# Nanobody variants at a hydrophobic strand surface of ribosomal protein bL21

A strand glutamine stands out on this part of the target, a polar side chain in a site made mostly of leucine, isoleucine, valine and alanine. The target is the large ribosomal subunit protein bL21 from Amygdalobacter, and the binder is a nanobody, a single antibody domain that reaches its target mainly through three loops, CDR1 to CDR3. Nothing here has been tested at the bench: the structures and the effects on binding are all a model's predictions.

Target, bL21: MYAIIATGGKQYRVAVGEDVFVEKLELEAGQSVELAVLAISDENGLHLQDQLQNSKVVASVVKQGKNKKIYVMRYTPKKRSKRKQGHRQPYTRLHIESITL

Starting nanobody: QVKLQQSGGGLVQPGGSLRLSCAASESLDRFEIVGWYRQAPGNQRELVATILRGGMIHYADSVKGRFTISRDNAKNTVYLQMNNLEPGDTAVYYCNLLRVTGLSTIRDYWGQGTQVTVSS

Predicted structure:
Amino acid sequence: MYAIIATGGKQYRVAVGEDVFVEKLELEAGQSVELAVLAISDENGLHLQDQLQNSKVVASVVKQGKNKKIYVMRYTPKKRSKRKQGHRQPYTRLHIESITL
Amino acid sequence: QVKLQQSGGGLVQPGGSLRLSCAASESLDRFEIVGWYRQAPGNQRELVATILRGGMIHYADSVKGRFTISRDNAKNTVYLQMNNLEPGDTAVYYCNLLRVTGLSTIRDYWGQGTQVTVSS
């Protein structure tokens, strides 16, 4: 059983007990959130739109974070630079608590 | 407000073909799902075919192998190619575009409907 959810302009395939890293959401760690459900697949097949009227995907916020940036060694004449302005993409780590049809 | 303009319906004999078009007033890439529904008199509206933004395509069992959904992003248009039409395909066909706003708010946009009639 899995669901297709949408957040932050992206879609994710999720199953209960999985963690998913999504575009940052303005939520606190430990907070529960209902996600927009586009599809649910189970033993009876794929369920879409009108079949999802009573469906839910609930997740909890595990943490807010930023992706680790890789450092690239670069040549700097007459000066060694070990510091580069980090460009870490913000994310929200979600734990999928339930998928109900 | 998103506007959808449908075209391409009509009357056809069994075994014939039609292509439905649905032109959107904005980019199709702004929608999570694009697709087609149909409603015959006295029946509930039923799903025919969809494309999710990620590229997944789904067809109702009754149309698999006969219908093909596609999209042209340059024209902001969704198509339904209907081949080997049967009298049971007679219905009003509606295009549907679905967008998510905020965390979980779903917005549906529907075309005006186009009649497809397959005469015996």

Residues are numbered sequentially along each chain. The glutamine is Gln11 of the target. In the starting model, binder Glu32 (CDR1) hydrogen-bonds to it through both backbone and side chain, and the backbone of Gly54 (CDR2) adds another hydrogen bond. Around it, binder Ile33 packs against target Leu38, Leu52 against Ile4, and Leu103 (CDR3) against Leu25 and Val33. Binder Tyr37 and Asn96 hydrogen-bond to a second glutamine, target Gln49. This nanobody is the first parent sequence.

## 1. R53N + G54Y + L98F + S104I

The first variant changes two CDR2 and two CDR3 residues, and it is predicted to bind worse than the parent sequence, which stays in place. In the parent, the Arg53 side chain hydrogen-bonds to the backbone of target Gly9, Gly54 bonds to Gln11, Ser104 packs on Leu35 and Ala36, and Leu98 only grazes Leu38 and Gln49. The model cannot place the variant reliably, so its new contacts are unknown. Putting a large tyrosine where glycine was may crowd the interface, but the four mutations cannot be separated.

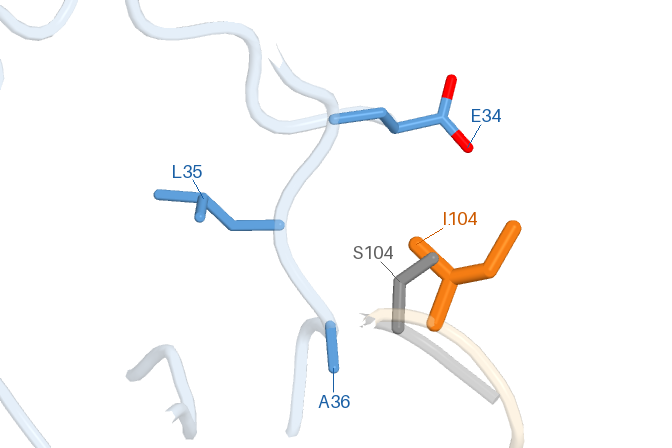
Close-up of S104I near target Glu34, Leu35 and Ala36, with the old side chain gray, the new one orange and the target's residues blue. Each close-up shows one of several predicted models, with close polar atoms joined by dashes; the text follows the consensus of the predictions, so the two can differ.

## 2. T50A + L98I

With these mutations in CDR2 and CDR3, predicted binding is essentially unchanged, and the parent sequence is kept. Thr50 lies lightly against target Leu48 and Gln49; Ala50 keeps only the touch on Leu48. Ile98 now packs on Gln49, which Leu98 merely brushed, while binder His58 loses its packing on Leu48. Leucine and isoleucine are alike in size and greasiness, which probably helps explain the small effect.

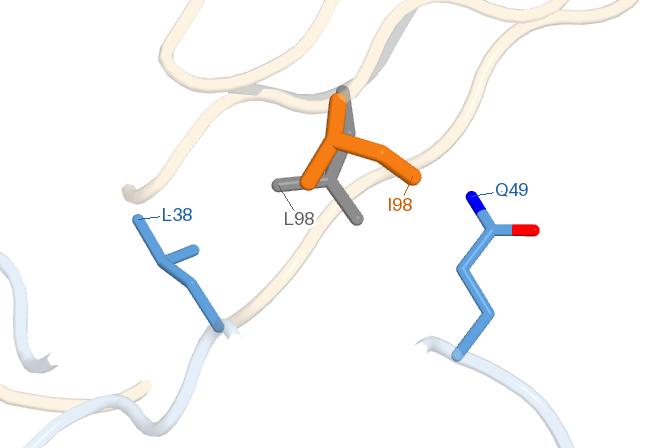
Close-up of L98I near target Leu38 and Gln49.

## 3. L52F

This single CDR2 mutation is computed to be favorable, and the variant becomes the new parent sequence. Leu52 packs only on target Ile4, whereas Phe52 covers Ile4, Ala39, Leu46 and Leu48. Binder Arg45, in the framework, also gains a salt bridge with target Asp50. There are losses too: the hydrogen bonds from Tyr37 to Gln49 and from the Gly54 backbone to Gln11, and the packing of His58 on Leu48. The likely reason for the net gain is that a larger, aromatic side chain buries more of this greasy patch.

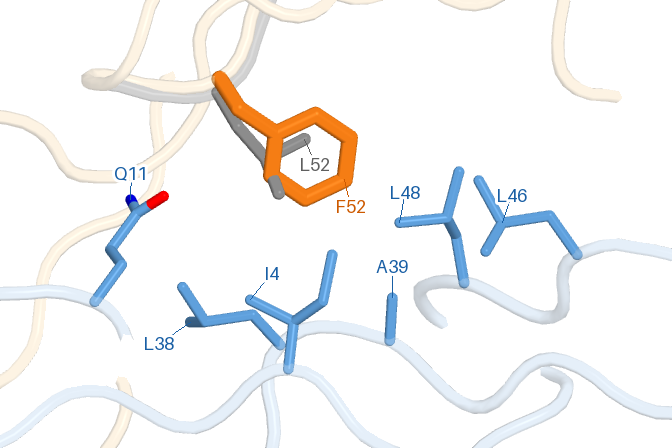
Close-up of L52F near target Ile4, Gln11, Leu38, Ala39, Leu46 and Leu48.

## 4. L98G

Removing the Leu98 side chain from CDR3 leaves predicted binding about where it was, so the parent sequence with Phe52 remains. Leu98 touches target Leu38 and Gln49 only lightly, and Gly98 has no lasting contact. Elsewhere, Phe52 adds Leu38, the Leu103 backbone bonds to that of target Ala36, and Ser104 shifts its packing from Ala36 to Glu34. In exchange, Ile33 loses Leu38 and Asn96 loses its hydrogen bond to Gln49. Leu98 probably had little to give up in the first place.

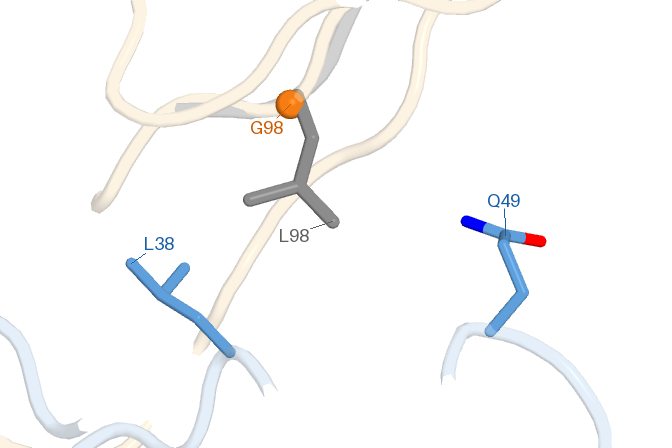
Close-up of L98G near target Leu38 and Gln49.

## 5. R53W + S104L

This pair, one mutation in CDR2 and one in CDR3, is expected to hurt binding severely; the parent sequence stands. Arg53 sits lightly by target Gly9 and Gln11, and Ser104 packs on Leu35 and Ala36. No trustworthy placement emerges for the variant, so what Trp53 and Leu104 would touch cannot be said. Both are bulkier than the residues they replace, and crowding is a plausible cause, though the pair does not show which one matters more.

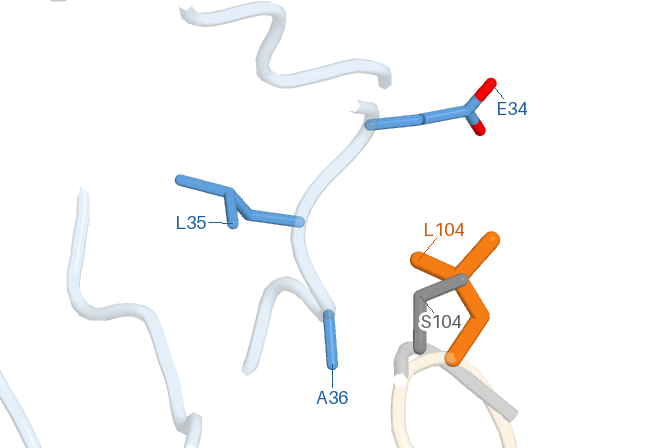
Close-up of S104L near target Glu34, Leu35 and Ala36.

## 6. F52L + N96L + L98P + L103V

One CDR2 and three CDR3 mutations combine here, and the variant is predicted to bind far worse than the parent sequence, which is retained. Phe52 covers Ile4, Ala39, Leu46 and Leu48, Asn96 hydrogen-bonds to Gln49, and Leu103 packs on Leu25 and Val33. The modelled complex is too uncertain to show what replaces them. Leu52 likely gives up useful aromatic surface, but the starting nanobody also had leucine there and was placed confidently, so F52L alone does not account for this result.

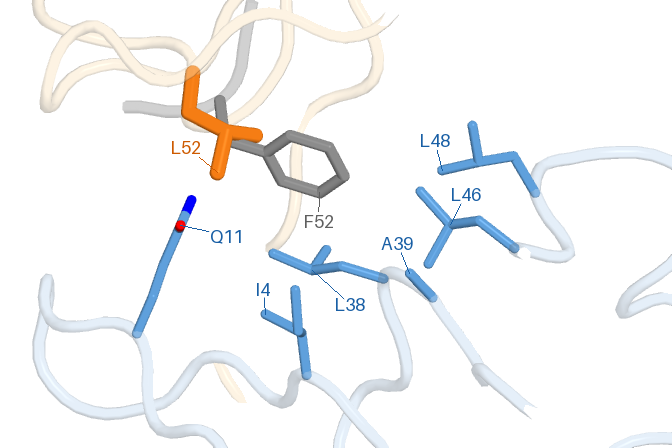
Close-up of F52L, with the variant laid onto the earlier design's pose, near target Ile4, Gln11, Leu38, Ala39, Leu46 and Leu48.

## 7. I33F + F52L + S104L + I106A

Spread over all three CDRs, these mutations are together computed to be strongly unfavorable, and the parent sequence does not change. Ile33 packs on target Leu38, Phe52 on its four hydrophobic neighbors, and Ser104 on Leu35 and Ala36, while Ile106 lies lightly by Ala36 and Val37. The model offers no dependable position for the variant. Alanine at 106 leaves less greasy surface beside Ala36 and Val37, which may contribute, but no single mutation can be blamed.

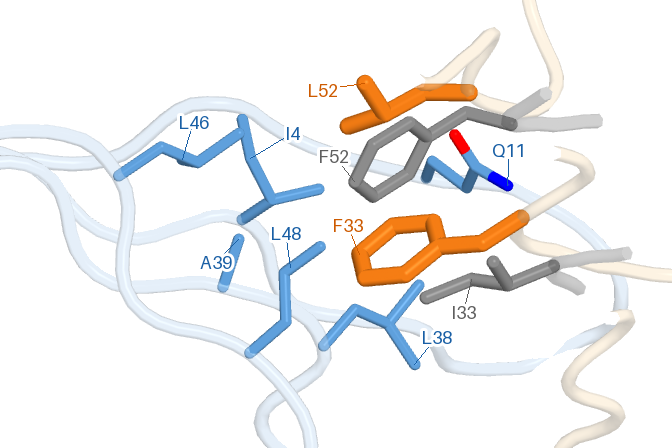
Close-up of F52L and I33F near target Ile4, Gln11, Leu38, Ala39, Leu46 and Leu48.

## 8. E32D + F52D + R53Y + D108Q

Predicted binding is greatly reduced by this set, which touches all three CDRs, and the parent sequence carries on. Glu32 packs on target Ala6 and Leu38 and bonds twice to Gln11; Asp108 in CDR3 hydrogen-bonds to Gln49. How the variant would sit is unclear, so the fate of these bonds is unknown. The most suspect mutation is F52D, since it puts a negative charge where an aromatic ring meets Ile4, Ala39, Leu46 and Leu48. That remains an inference, given the three other changes.

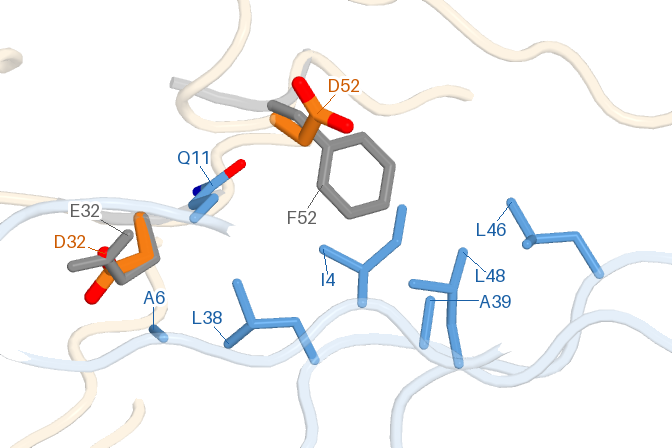
Close-up of F52D and E32D, with the variant laid onto the earlier design's pose, near target Ile4, Ala6, Gln11, Leu38, Ala39, Leu46 and Leu48.

## 9. I33P

Proline replaces isoleucine in CDR1, and the variant is predicted to bind far worse; the parent sequence is kept. Because this is the only mutation, the effect belongs to it. Ile33 packs on target Leu38, next to Glu32, which holds Gln11. With Pro33 the model loses any confident placement. Proline's rigid ring probably disturbs the shape of the loop.

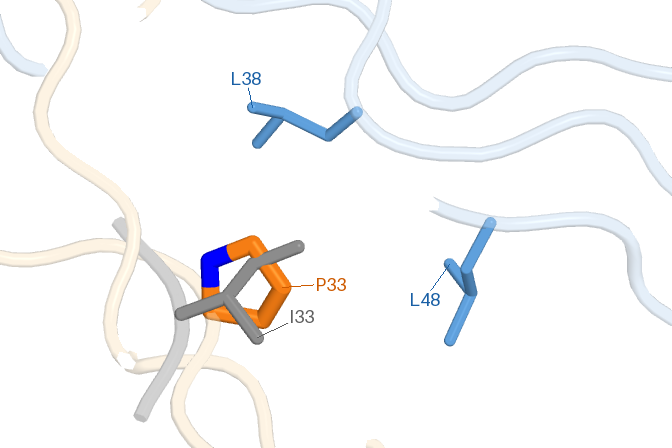
Close-up of I33P near target Leu38 and Leu48.

## 10. T50E + R53L + N96G + I106V

Two CDR2 and two CDR3 mutations make up this variant, which is expected to hurt binding badly, so the parent sequence is unchanged. Thr50 grazes target Leu48, Arg53 grazes Gly9 and Gln11, Asn96 hydrogen-bonds to Gln49, and Ile106 lies near Ala36 and Val37. None of the replacements can be placed with confidence. A charged glutamate close to Leu48 is a poor chemical match and may be part of the cause, though the set cannot be untangled.

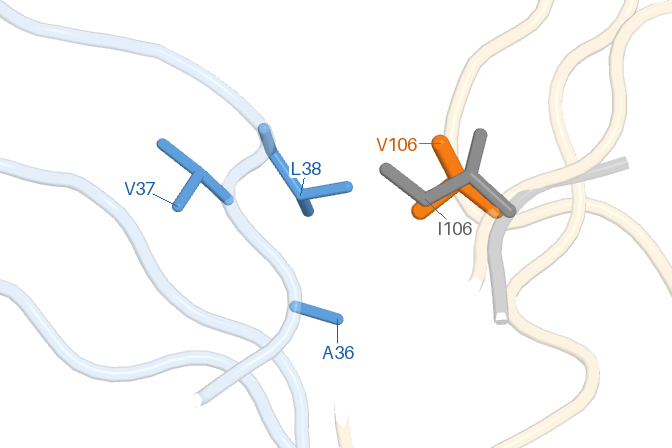
Close-up of I106V near target Ala36, Val37 and Leu38.

## 11. F52Q + R53L + G54N + L103W

This combination of three CDR2 mutations and one in CDR3 is computed to be highly unfavorable, and the parent sequence holds. Phe52 and Leu103 provide much of the greasy contact, the first with Ile4, Ala39, Leu46 and Leu48, the second with Leu25 and Val33. The model does not settle on a pose for the variant. Glutamine is polar and a poor substitute for phenylalanine in such surroundings, which probably weighs on the result alongside the other changes.

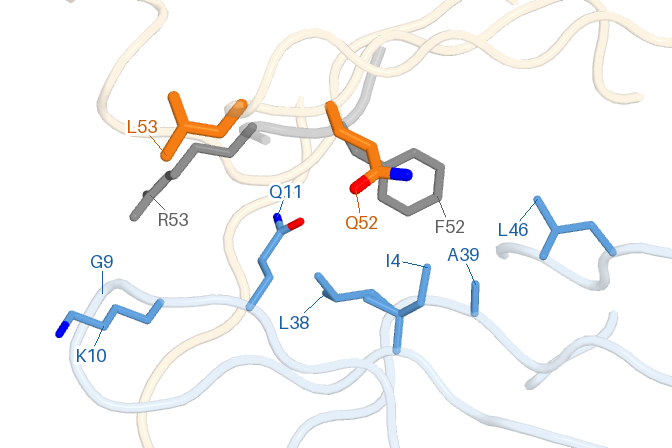
Close-up of F52Q and R53L, with the variant laid onto the earlier design's pose, near target Ile4, Gly9, Lys10, Gln11, Leu38, Ala39 and Leu46.

## 12. F52Y + G54S

These two CDR2 mutations give a variant that is predicted to bind worse, and the parent sequence is not replaced. Here the model does show the new contacts. Tyr52 packs on target Gln11 and Leu38, giving up Ile4, Ala39, Leu46 and Leu48. Ser54 touches Gln11 as lightly as Gly54 did. The Arg45 salt bridge with Asp50 disappears, as does the packing of Leu103 on Val33. Tyrosine's hydroxyl makes it more polar than phenylalanine, which likely suits the greasy patch less well.

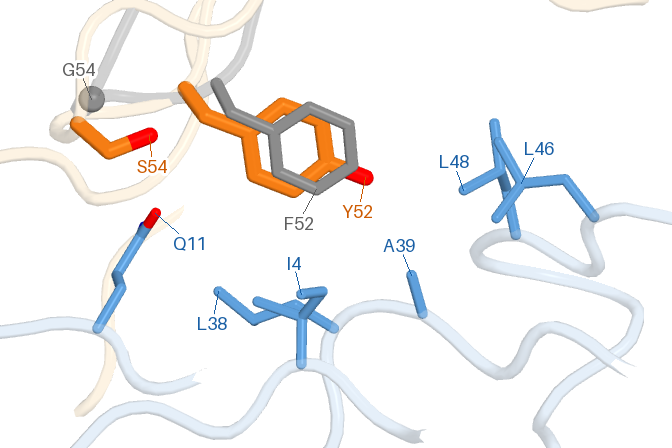
Close-up of F52Y and G54S near target Ile4, Gln11, Leu38, Ala39, Leu46 and Leu48.

## 13. L98F + L103S + S104F + D108A

All four mutations fall in CDR3, and predicted binding is sharply reduced, leaving the parent sequence as it was. Leu103 packs on target Leu25 and Val33, Ser104 on Leu35 and Ala36, and Asp108 hydrogen-bonds to Gln49. The variant's own contacts cannot be read, for want of a reliable pose. Serine at 103 is small and polar where the target offers leucine and valine, a probable weakness, but its share of the loss is unknown.

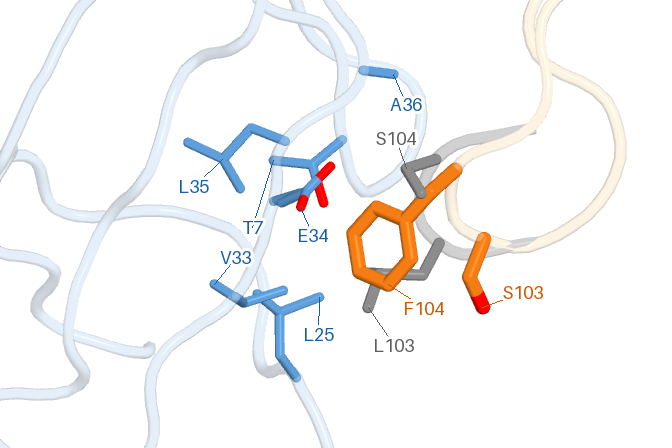
Close-up of S104F and L103S near target Thr7, Leu25, Val33, Glu34, Leu35 and Ala36.

## 14. I33R + I106T

One CDR1 and one CDR3 mutation are paired here, and the variant is computed to be unfavorable; the parent sequence remains. Arg33 trades packing on target Leu38 for a side-chain hydrogen bond to that residue's backbone, and it packs on Leu48. Thr106 stays lightly beside Ala36 and Val37. Phe52 gains Leu38 but loses Leu48, the Leu103 backbone bonds to that of Ala36, and Ser104 moves from Ala36 to Glu34. These contacts alone do not explain the loss; placing a charge among leucines may carry a cost.

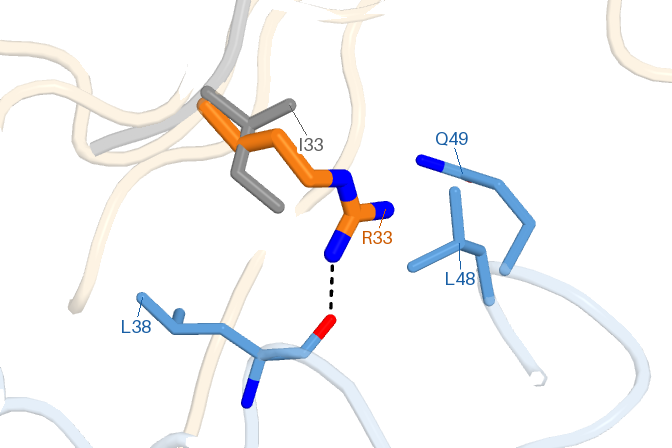
Close-up of I33R near target Leu38, Leu48 and Gln49.

## 15. I33S + R53S + G54S + D108K

Three serines in CDR1 and CDR2 join a lysine in CDR3, and this variant is predicted to bind worse than the parent sequence, which is kept. Ser33 loses Leu38 and only brushes target Gln49. Ser53 gains a hydrogen bond to Gln11, and Ser54 stays lightly beside it. Lys108 gives up the bond to Gln49 for faint contact with Gln49 and Asp50. Phe52 picks up Leu38 but lets go of Ile4 and Ala39. The loss of greasy contact at position 33 is a likely contributor, not a proven one.

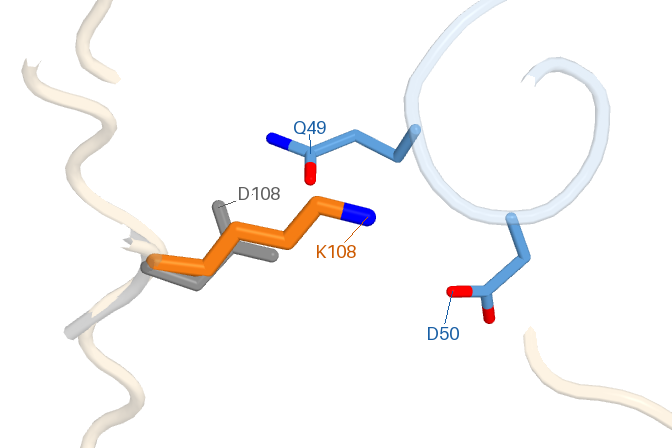
Close-up of D108K near target Gln49 and Asp50.

## 16. R53K + D108N

One mutation in CDR2 and one in CDR3 form this variant, and together they are expected to help: it becomes the new parent sequence. Lys53, like Arg53, sits lightly by target Gly9 and Gln11, and Asn108 keeps the hydrogen bond to Gln49 that Asp108 made. Both exchanges are conservative in size. The contacts at the two positions are the same before and after, so they do not explain the gain, nor do they show which mutation brings it.

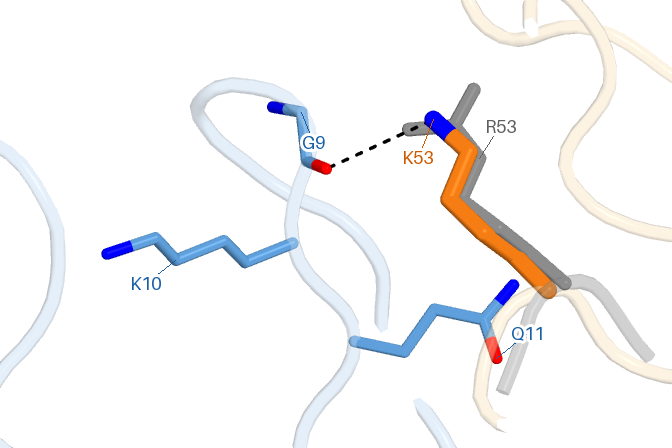
Close-up of R53K near target Gly9, Lys10 and Gln11.

## 17. F52A + H58T + L98A + L103R

Two CDR2 and two CDR3 mutations leave this variant predicted to bind far worse, and the parent sequence with Lys53 and Asn108 stays. The binder also settles differently on the target. Phe52 packs on Ile4 and Ala39, while Ala52 only skims Leu38 and Ala39. Thr58 packs on Leu38 instead of Leu46, Ala98 lies lightly by Gln11, and Arg103 has no steady contact where Leu103 covered Leu25 and Val33. Lost hydrophobic surface at 52 and 103 is the probable theme.

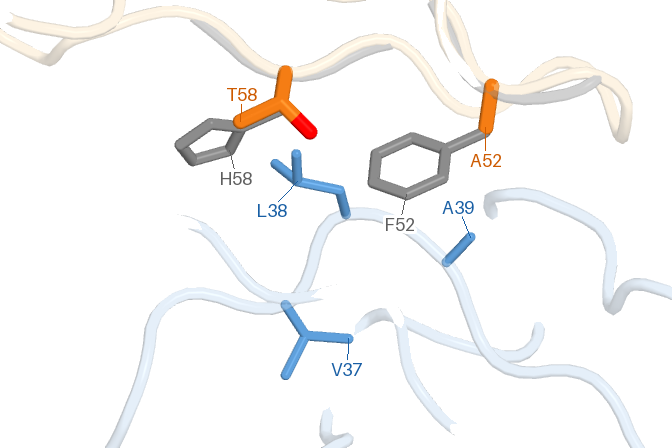
Close-up of F52A and H58T, with the old binder laid onto the new pose, near target Val37, Leu38 and Ala39.

## 18. T50V + G54D + T101P + L103Y

Two CDR2 and two CDR3 mutations come together here, and predicted binding is improved, so this variant replaces the parent sequence. Tyr103 keeps target Leu25 and Val33, adds Leu27, and makes a backbone-to-backbone hydrogen bond with Ala36. Val50 and Asp54 touch Leu48 and Gln11 as lightly as their predecessors, and position 101 has no steady contact either way. Val100 gains Ala6 and Ile106 gains Ala36, while Met56 loses Ile4 and Ser104 loses Ala36. The larger aromatic side chain at 103 is a likely contributor, but the set was not tested piece by piece.

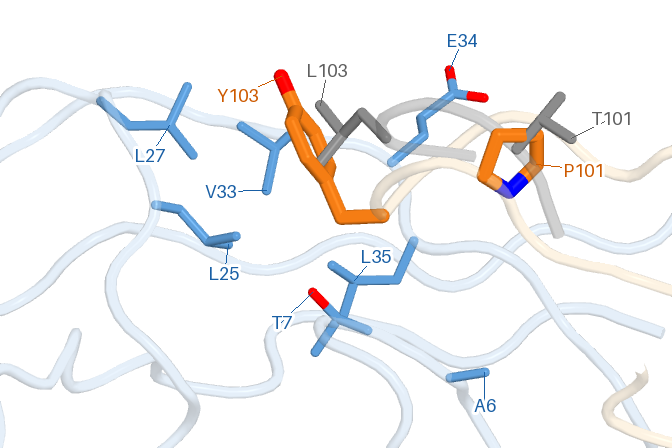
Close-up of L103Y and T101P near target Ala6, Thr7, Leu25, Leu27, Val33, Glu34 and Leu35.

## The resulting sequence

The last variant is the overall best, and it is predicted to bind far better than the starting nanobody. It carries T50V + L52F + R53K + G54D + T101P + L103Y + D108N.

Final nanobody: QVKLQQSGGGLVQPGGSLRLSCAASESLDRFEIVGWYRQAPGNQRELVAVIFKDGMIHYADSVKGRFTISRDNAKNTVYLQMNNLEPGDTAVYYCNLLRVPGYSTIRNYWGQGTQVTVSS

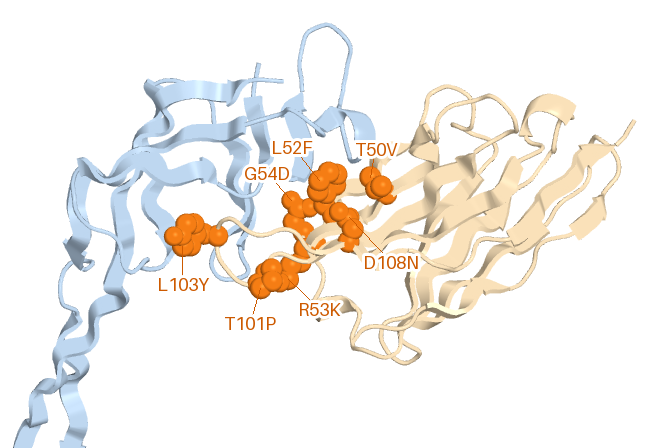
The whole final complex, with the target pale blue, the binder pale orange, and the side chains that differ from the start shown as orange spheres.

## What this target wants from a binder

The predictions favor a greasy center with polar contacts around it. Position 52 matters most clearly: phenylalanine, tested alone, beats leucine, and every variant that replaces it with leucine, tyrosine, glutamine, aspartate or alanine is predicted to do worse, though always alongside other mutations. Position 33 favors isoleucine against target Leu38. Proline there is harmful by itself, and phenylalanine, arginine and serine appear only in losing combinations.

Position 103 calls for a large hydrophobic or aromatic side chain facing Leu25, Leu27 and Val33. Tyrosine belongs to a favorable set, while valine, serine, arginine and even tryptophan occur in unfavorable ones, so size alone is no guarantee.

The two glutamines want polar partners. Glu32 serves Gln11, and Asn96 and Asn108 serve Gln49, although the L98G variant loses the Asn96 bond at no predicted cost. Arg45 offers a positive charge to Asp50. At position 53, lysine is part of a favorable pair, and its side chain hydrogen-bonds to the backbone of Gly9 in the final model.

Position 98 is tolerant of isoleucine and glycine, and position 50 accepts small uncharged residues. The predictions advise against charge or small polar groups at 52 and 103, proline at 33, and bulky greasy residues in place of Ser104, which feature only in losing combinations. Single mutations at 53, 103 and 108 would show where the later gains come from.